The starting design is an 89-residue minibinder set against ureidoacrylate peracid hydrolase.

Target sequence: MESVIVVDMVVDFLRGKLATGRETAVIEPLLSLLSAARRSRRSVIYVSDAHLPHDPELRVWGEHAMKGSEGARIVAELAPQNGDYVLEKRTYSAFFETGLDSLLRSLGVDTVILTGLHTHLCIRHSAAGAFFRGYRILVPVDCVGAFTEQEQTSGLEYLRRNYGAEMTTSSNLAQRLSFESSRPADGE

Starting binder sequence: MREEVRRELLELKREFERYSFTEDMEELARFYRRVAAAARRVGDDEEADFLVEKGDRAIEEGDLIQLKNIIRIFLDLRLEKVEEELAAQ

Here is the predicted structure of the unmutated complex.
């Protein structure tokens, strides 16, 4: 069973403190994938920065995505829907002290589809978390983004080589999830 | 020339290492203005406008770490753009 993990699609990364302007390219393909995932009864789980004042990342990046702030809000285009899950994280990995693993287990998930920002940072560390816990990893390359194209390319190669992540696209995955949901053997 | 701008951006990136530990906003803002000027010579586009606006706001707000983030990102993106253009020749 697959789950789509939406990492850090918040105001500060798309339009605010740490935005480059390039991150918005992820929105359209991700919207399409999320729609397909929900139609096929796959869970959608948002895991996003919600920093506290003494979080270690603030010494590196400065104040951003502070818990309760506008910068920590998931962007309106990707607003969670009824039945979606929303978790908060305080550092790079979506698995680090978030309850994501226990939630995925309770949902019968063995495969994570990692989406969002940033390929070479939070996506990379979330992939490590998934790998250490035995999840299969799918990465739709048009649904993740880095600061530069070089970081995108090297980040994806790192995930493929070191965690066995399967590189795919939003359209390929949408088609795959649709086929699996329509299988006649379901419930037999 | 694109080679000339590339060399300037690389020198600014090396020089930025000196500023990664600075606590002096005026010093950093002067350096940022040099970076922004060089970055705009690569192209006056929406990306440059967006990053300049963010840098100006960081200065206005006294947000030293944010200004450092913007400088680093601006240099990396502009270098990438110039290098892609040179590789396409």
């Amino acid at each position: 069973m697959e789950s789509v993990i939406v990492v850090d699609m918040v105001v500060d990364f798309l339009r605010g403190k740490l935005a480059t302007g390039r991150e918005t390219a992820v929105i359209e393909p991700l919207l399409s994938l999320l729609s397909a995932a929900r139609r096929s009864r796959r869970s959608v789980i948002y895991v996003s920065d919600a920093h506290l004042p003494h979080d270690p990342e603030l010494r590196v990046w400065g104040e951003h995505a502070m818990k309760g702030s506008e910068g920590a809000r998931i962007v309106a285009e990707l607003a969670p829907q009824n039945g979606d899950y929303v978790l908060e994280k305080r550092t790079y990995s979506a698995f680090f002290e978030t309850g994501l693993d226990s939630l995925l287990r309770s949902l019968g998930v063995d495969t994570v589809i990692l989406t969002g920002l940033h390929t070479h940072l939070c996506i990379r560390h979330s992939a490590a978390g998934a790998f250490f816990r035995g999840y299969r990893i799918l990465v739709p390359v048009d649904c993740v983004g880095a600061f530069t194209e070089q970081e995108q390319t090297s980040g994806l190669e790192y995930l493929r080589r070191n965690y066995g992540a399967e590189m795919t696209t939003s359209s390929n995955l949408a088609q795959r999830l649709s086929f699996e949901s329509s299988r006649p053997a379901d419930g037999e | 020339m694109r080679e000339e701008v590339r060399r300037e951006l690389l020198e600014l990136k090396r020089e930025f290492e000196r500023y990664s530990f600075t606590e002096d906003m005026e010093e950093l803002a002067r350096f940022y203005r040099r970076v922004a000027a060089a970055a705009r010579r690569v192209g006056d586009d929406e990306e440059a406008d967006f990053l300049v606006e963010k840098g100006d706001r960081a200065i206005e707000e006294g947000d030293l770490i944010q200004l450092k983030n913007i400088i680093r990102i601006f240099l990396d993106l502009r270098l990438e753009k110039v290098e892609e253009e040179l590789a396409a020749q």

All structures here are computed rather than measured, as is every verdict on whether a replacement helps binding, hurts it or leaves it alone.

The binder lays helices 3 and 4 across three stretches of the target: R15 to R22, L58 to E63, and F147 to Q150. Much of this surface is loop, with backbone available for hydrogen bonds. On helix 3, F50 rests on target R15, A19, T20 and G21, K54 hydrogen-bonds to the backbone of target G16 and K17, and E47 pairs with target R22. The binder's loop residue D63 pairs with target K17. Along helix 4, I65 and N69 meet target W61, Q66 meets target K17, and L77 and E80 both reach target R22 and T148.

## Variant 1: position 51

Replacing L with F at position 51 gives a predicted gain. On helix 3, the leucine only grazes target A19 and T20, whereas the larger ring settles against T20, which probably improves the fit. Binder K54 adds a hydrogen bond to the backbone of target A19. Binder I73 loses touch with target T20, and a like-charge approach between binder D76 and target E151 disappears. F51 is carried forward.

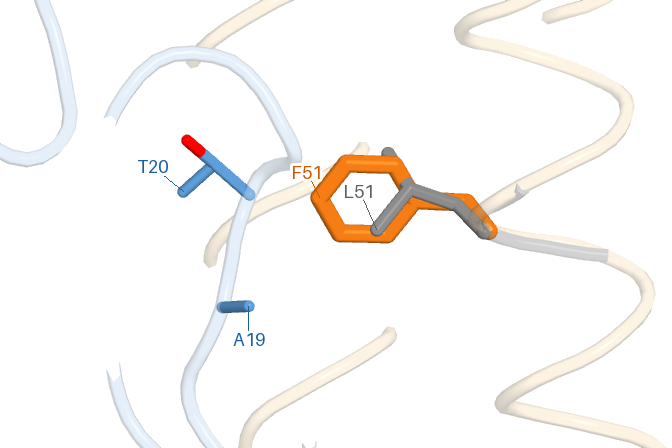
L to F at position 51 beside target A19 and T20, with the old side chain gray, the new one orange and target residues blue. These views use one predicted model apiece and draw its polar contacts as dashes; only those that persist from model to model count as bonds in the text.

## Variant 2: position 50

With F to M at position 50, computed binding goes down. The ring covers target A19, T20 and G21, while methionine reaches only the last two. Binder K54 also loses backbone hydrogen bonds, and binder D63 its salt bridge to target K17. A broad, rigid ring seems to suit this loop better than a flexible chain, and F50 stays.

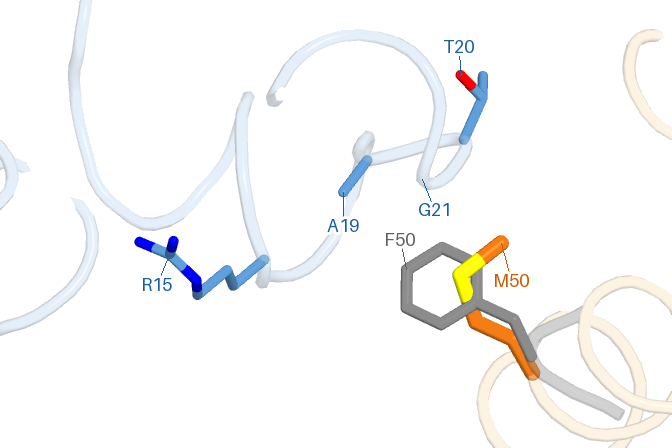
F to M at position 50, with target R15, A19, T20 and G21.

## Variant 3: position 80

E to H at position 80 brings a large predicted loss. The glutamate forms a salt bridge with target R22, lies against T148 and E149, and hydrogen-bonds to the backbone of E149 and Q150. With histidine, the binder cannot be placed reliably, so its new contacts are unknown. Losing the carboxylate is a plausible cause, and E80 is kept.

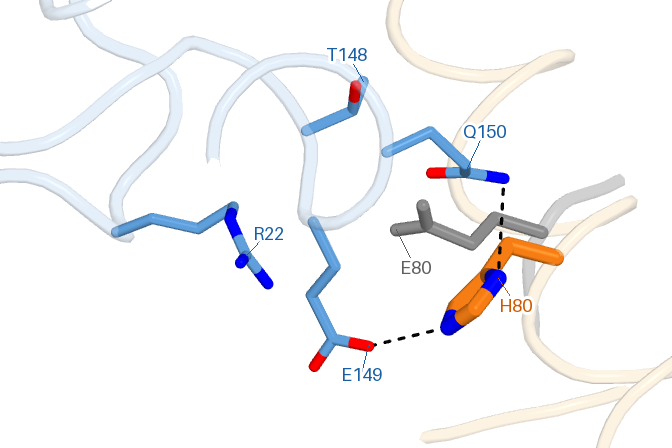
E to H at position 80, with target R22, T148, E149 and Q150.

## Variant 4: position 47

E to K at position 47 is predicted to weaken binding sharply. The salt bridge to target R22 vanishes, the lysine finds no lasting partner, and binder K54 loses its bond to target A19. A positive charge near the arginine is probably unfavorable. The replacement is dropped.

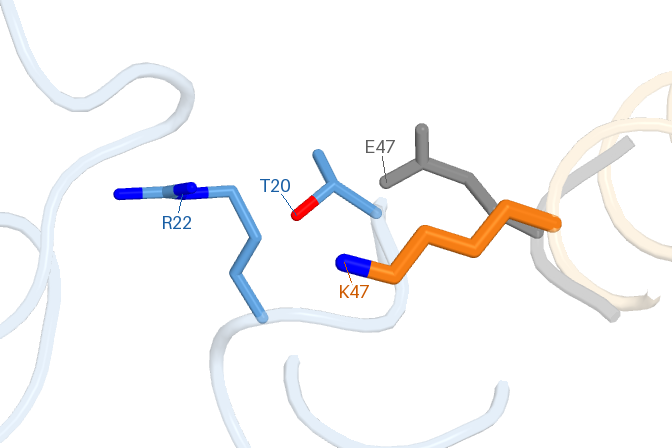
E to K at position 47, with target T20 and R22.

## Variant 5: positions 66, 69 and 80

Q to Y at position 66, N to F at position 69 and E to N at position 80 are together predicted to destabilize the complex greatly. Y66 keeps the glutamine's contacts with target K17. F69 lies against target L18, W61 and F147 but gives up backbone hydrogen bonds to V60 and W61. N80 merely brushes target E149. Lost polar contacts may outweigh the added packing, though no single replacement can be blamed. None is kept.

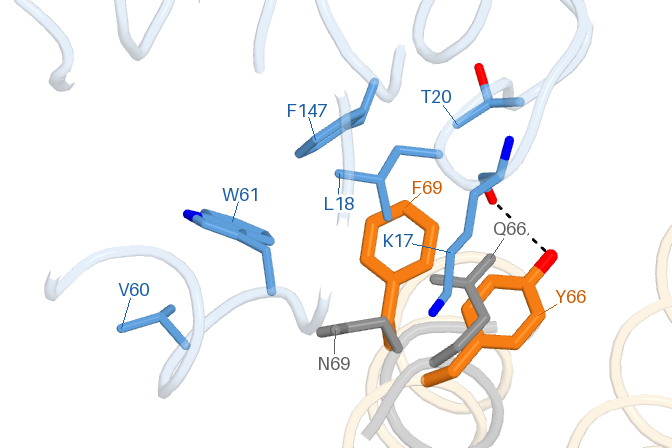
N to F at position 69 and Q to Y at position 66, with target K17, L18, T20, V60, W61 and F147.

## Variant 6: position 77

Computed binding falls steeply with L to D at position 77. The leucine nestles among target T20, R22 and T148, linking two stretches of the site. Aspartate only skims T148, and binder E47 loses its salt bridge. Despite the nearby arginine, this spot appears to need nonpolar bulk more than negative charge, so L77 remains.

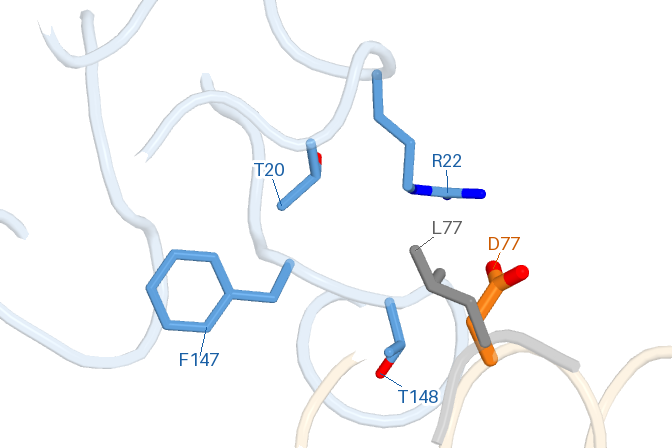
L to D at position 77, with target T20, R22, F147 and T148.

## Variant 7: positions 70, 78 and 79

I to L at position 70, R to M at position 78 and L to I at position 79 are together predicted to strengthen binding. None of the old helix 4 side chains holds a contact with the target, and of the new ones only L70 does, against target L18.

Binder K54 trades its backbone bond to target K17 for one to R15 and settles against G16 and A19. The binder's E47 salt bridge and the contact of F51 with target T20 are lost. The new packing may help, but the credit cannot be divided. All three replacements enter the best design so far.

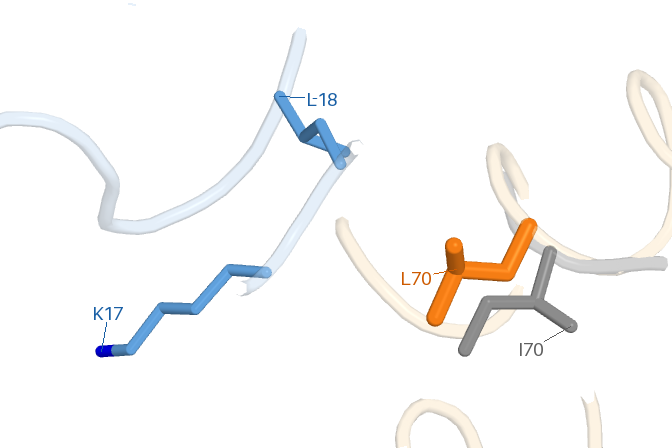
I to L at position 70, with target K17 and L18.

## Variant 8: position 77

L to G at position 77 produces a large predicted loss. Packing against target T20, R22 and T148 shrinks to a faint touch on T148, and binder K54 loses its bond to target R15. As with aspartate, removing the nonpolar side chain is the likely cost, and glycine may also loosen the helix. The leucine is retained.

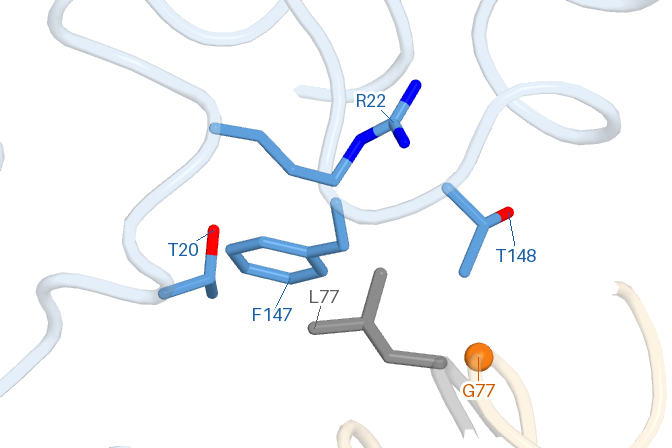
L to G at position 77, with target T20, R22, F147 and T148.

## Variant 9: position 57

R to W at position 57 is predicted to weaken binding. This helix 3 arginine lies against target K17 despite their like charges. Tryptophan removes the repulsion but also the packing, and hardly reaches target G16. Binder L70 loses target L18 as well. The lost contacts seem to matter more than the relief of charge, and R57 stays.

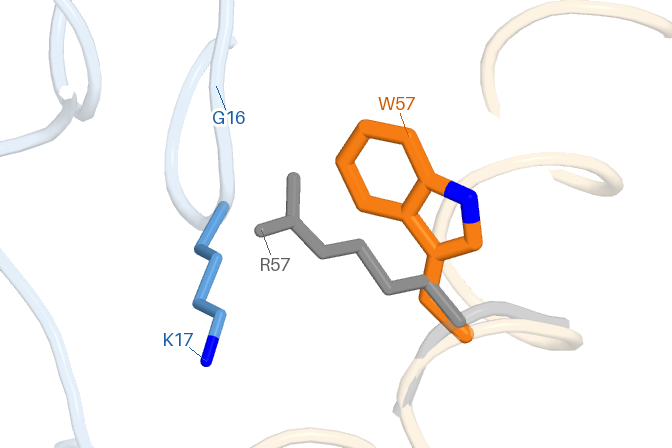
R to W at position 57, with target G16 and K17.

## Variant 10: position 63

With D to S at position 63, computed binding drops a long way. From the binder's loop, the aspartate rests on target G62 and hydrogen-bonds to the backbone of target E63. Serine holds neither contact, perhaps because it is shorter and uncharged, and binder K54 loses its packing on target G16 and A19. The variant is set aside.

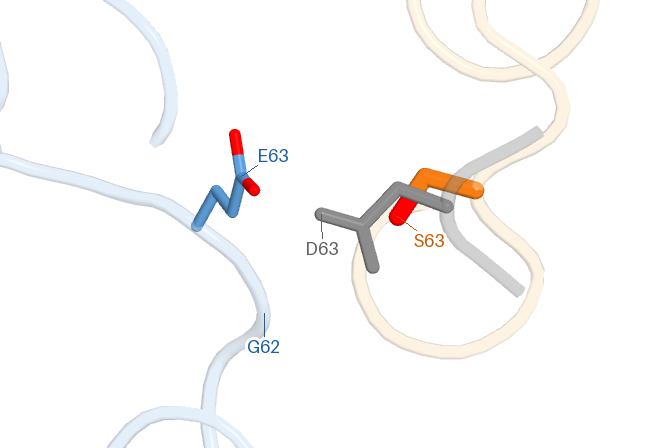
D to S at position 63, with target G62 and E63.

## Variant 11: position 65

I to D at position 65 is predicted to destabilize the complex. Isoleucine fits against target R59, V60, W61 and G62, while aspartate makes only glancing contact along that stretch and forms no salt bridge with R59. The patch appears to prefer a nonpolar partner, and I65 is kept.

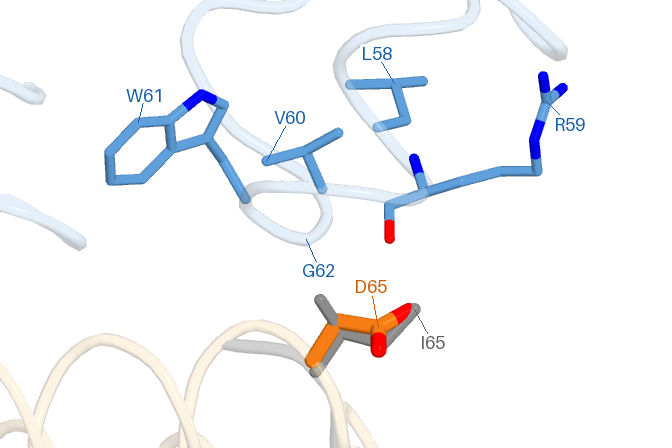
I to D at position 65, with target L58, R59, V60, W61 and G62.

## Variant 12: position 66

Q to F at position 66 leads to a large predicted loss. The glutamine lies against target K17 and bonds to the backbone of target E63. Phenylalanine exchanges that bond for contact with target L18. Binder K54 shifts from target R15 and G16 toward K17, and binder D63 gains a salt bridge to that same lysine. The bulky ring may be disturbing its neighbors, and it is not adopted.

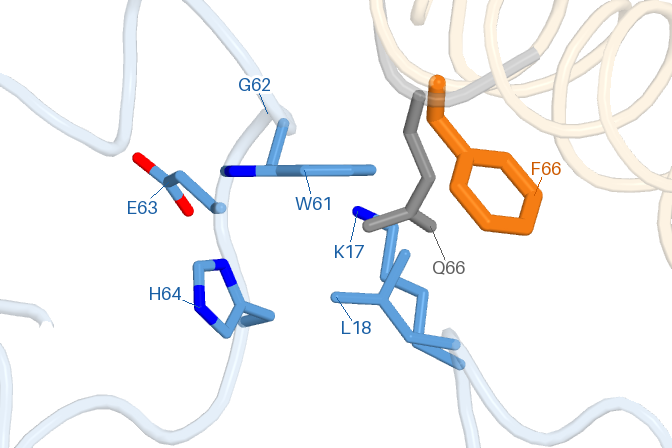
Q to F at position 66, with target K17, L18, W61, G62, E63 and H64.

## Variant 13: positions 54, 61 and 63

K to G at position 54, E to K at position 61 and D to A at position 63 send computed binding far down. All three positions let go of the target, ending the backbone bonds of binder K54 and D63 and the salt bridge from binder E61 to target K17. The binder shifts, and its F50 leaves target A19 to G21. These polar residues probably help set the pose as a group, and all are retained.

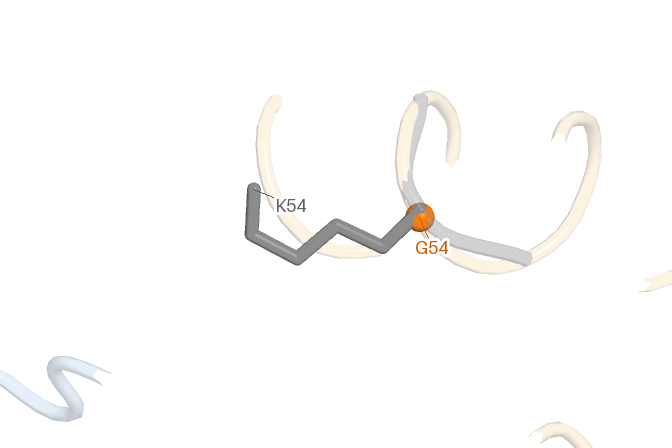
K to G at position 54, with the old binder laid onto the new pose and no target residue near enough to draw.

## Variant 14: position 80

E to Q at position 80 is predicted to weaken binding greatly. Glutamine keeps the packing and backbone bond at target E149 but loses T148 and the bond to Q150, while binder L70 slips off target L18. E80 has no salt bridge to target R22 in the best design so far, so its advantage more likely comes from a carboxylate accepting hydrogen bonds from successive backbone amides. The glutamate stays.

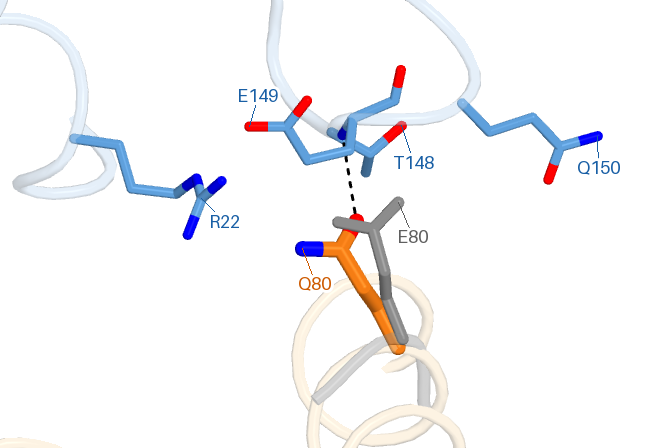
E to Q at position 80, with target R22, T148, E149 and Q150.

## Variant 15: positions 54, 66 and 74

K to L at position 54, Q to D at position 66 and F to R at position 74 add up to a large predicted loss. L54 cannot make the lysine's backbone bonds to target R15 and G16. D66 still touches target K17, but both it and binder D63 now lack a bond to target E63. R74 swaps packing on target T20 for a backbone hydrogen bond. The separate effects are unresolved, and none of the three is carried forward.

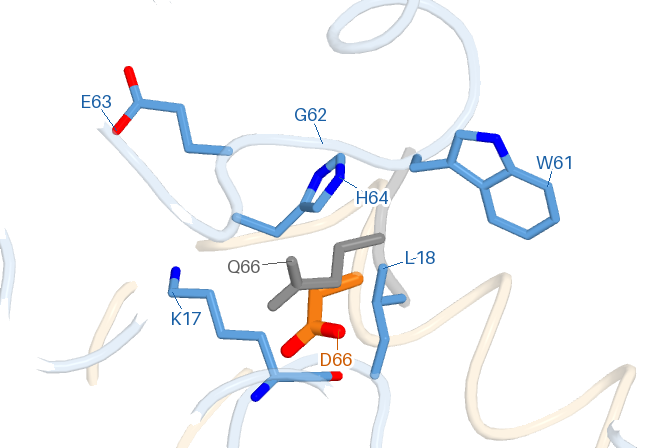
Q to D at position 66, with target K17, L18, W61, G62, E63 and H64.

## Variant 16: position 66

Q to L at position 66 is predicted to stabilize the complex. Leucine gives up the bond to target E63 and lies against target K17 and L18, while binder L70 loses its contact with L18. Phenylalanine reaches the same residues, so these contacts alone do not explain the opposite outcomes. The smaller leucine may fit without dislodging binder K54 from target R15. L66 is kept.

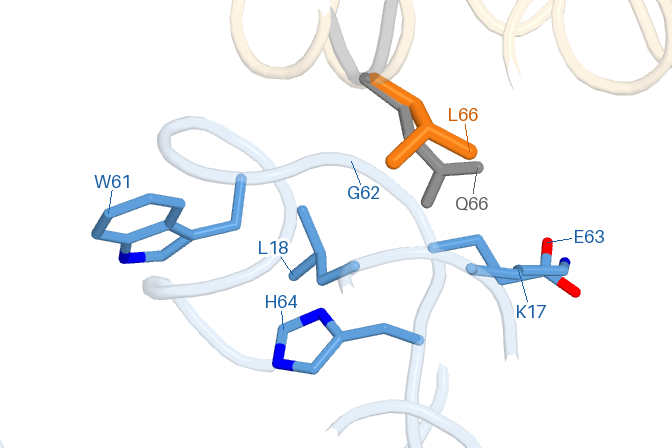
Q to L at position 66, with target K17, L18, W61, G62, E63 and H64.

## The final design and what the target wants

The best design overall is variant 16, which carries F51, L66, L70, M78 and I79. It shows a large predicted gain over the start, and its interface is modelled with confidence.

Final binder sequence: MREEVRRELLELKREFERYSFTEDMEELARFYRRVAAAARRVGDDEEADFFVEKGDRAIEEGDLILLKNLIRIFLDLMIEKVEEELAAQ

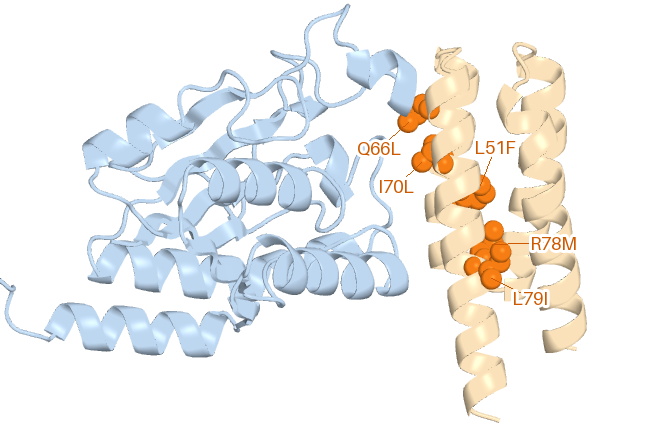
The final complex, with the target pale blue, the binder pale orange and side chains that differ from the start as orange spheres.

The predictions favor polar side chains that grip the target's exposed backbone. The clearest cases are glutamate at 80, facing target E149 and Q150, and aspartate at 63, facing target E63. Binder K54 and N69 also bond to backbone, and binder E61 pairs with target K17, although these three are replaced only in combinations.

Between these anchors, the predictions favor nonpolar side chains of suitable size: an aromatic ring at 50 over target A19 to G21, isoleucine at 65 against target R59 to G62, leucine at 66 on target K17 and L18, and leucine at 77 among target T20, R22 and T148. Phenylalanine at 51 brings a predicted gain too, though its direct contact does not persist.

They disfavor neutral substitutes for the acids at 63 and 80, aspartate at 65 or 77, glycine at 77, lysine at 47 near target R22, and large aromatic rings at 57 or 66.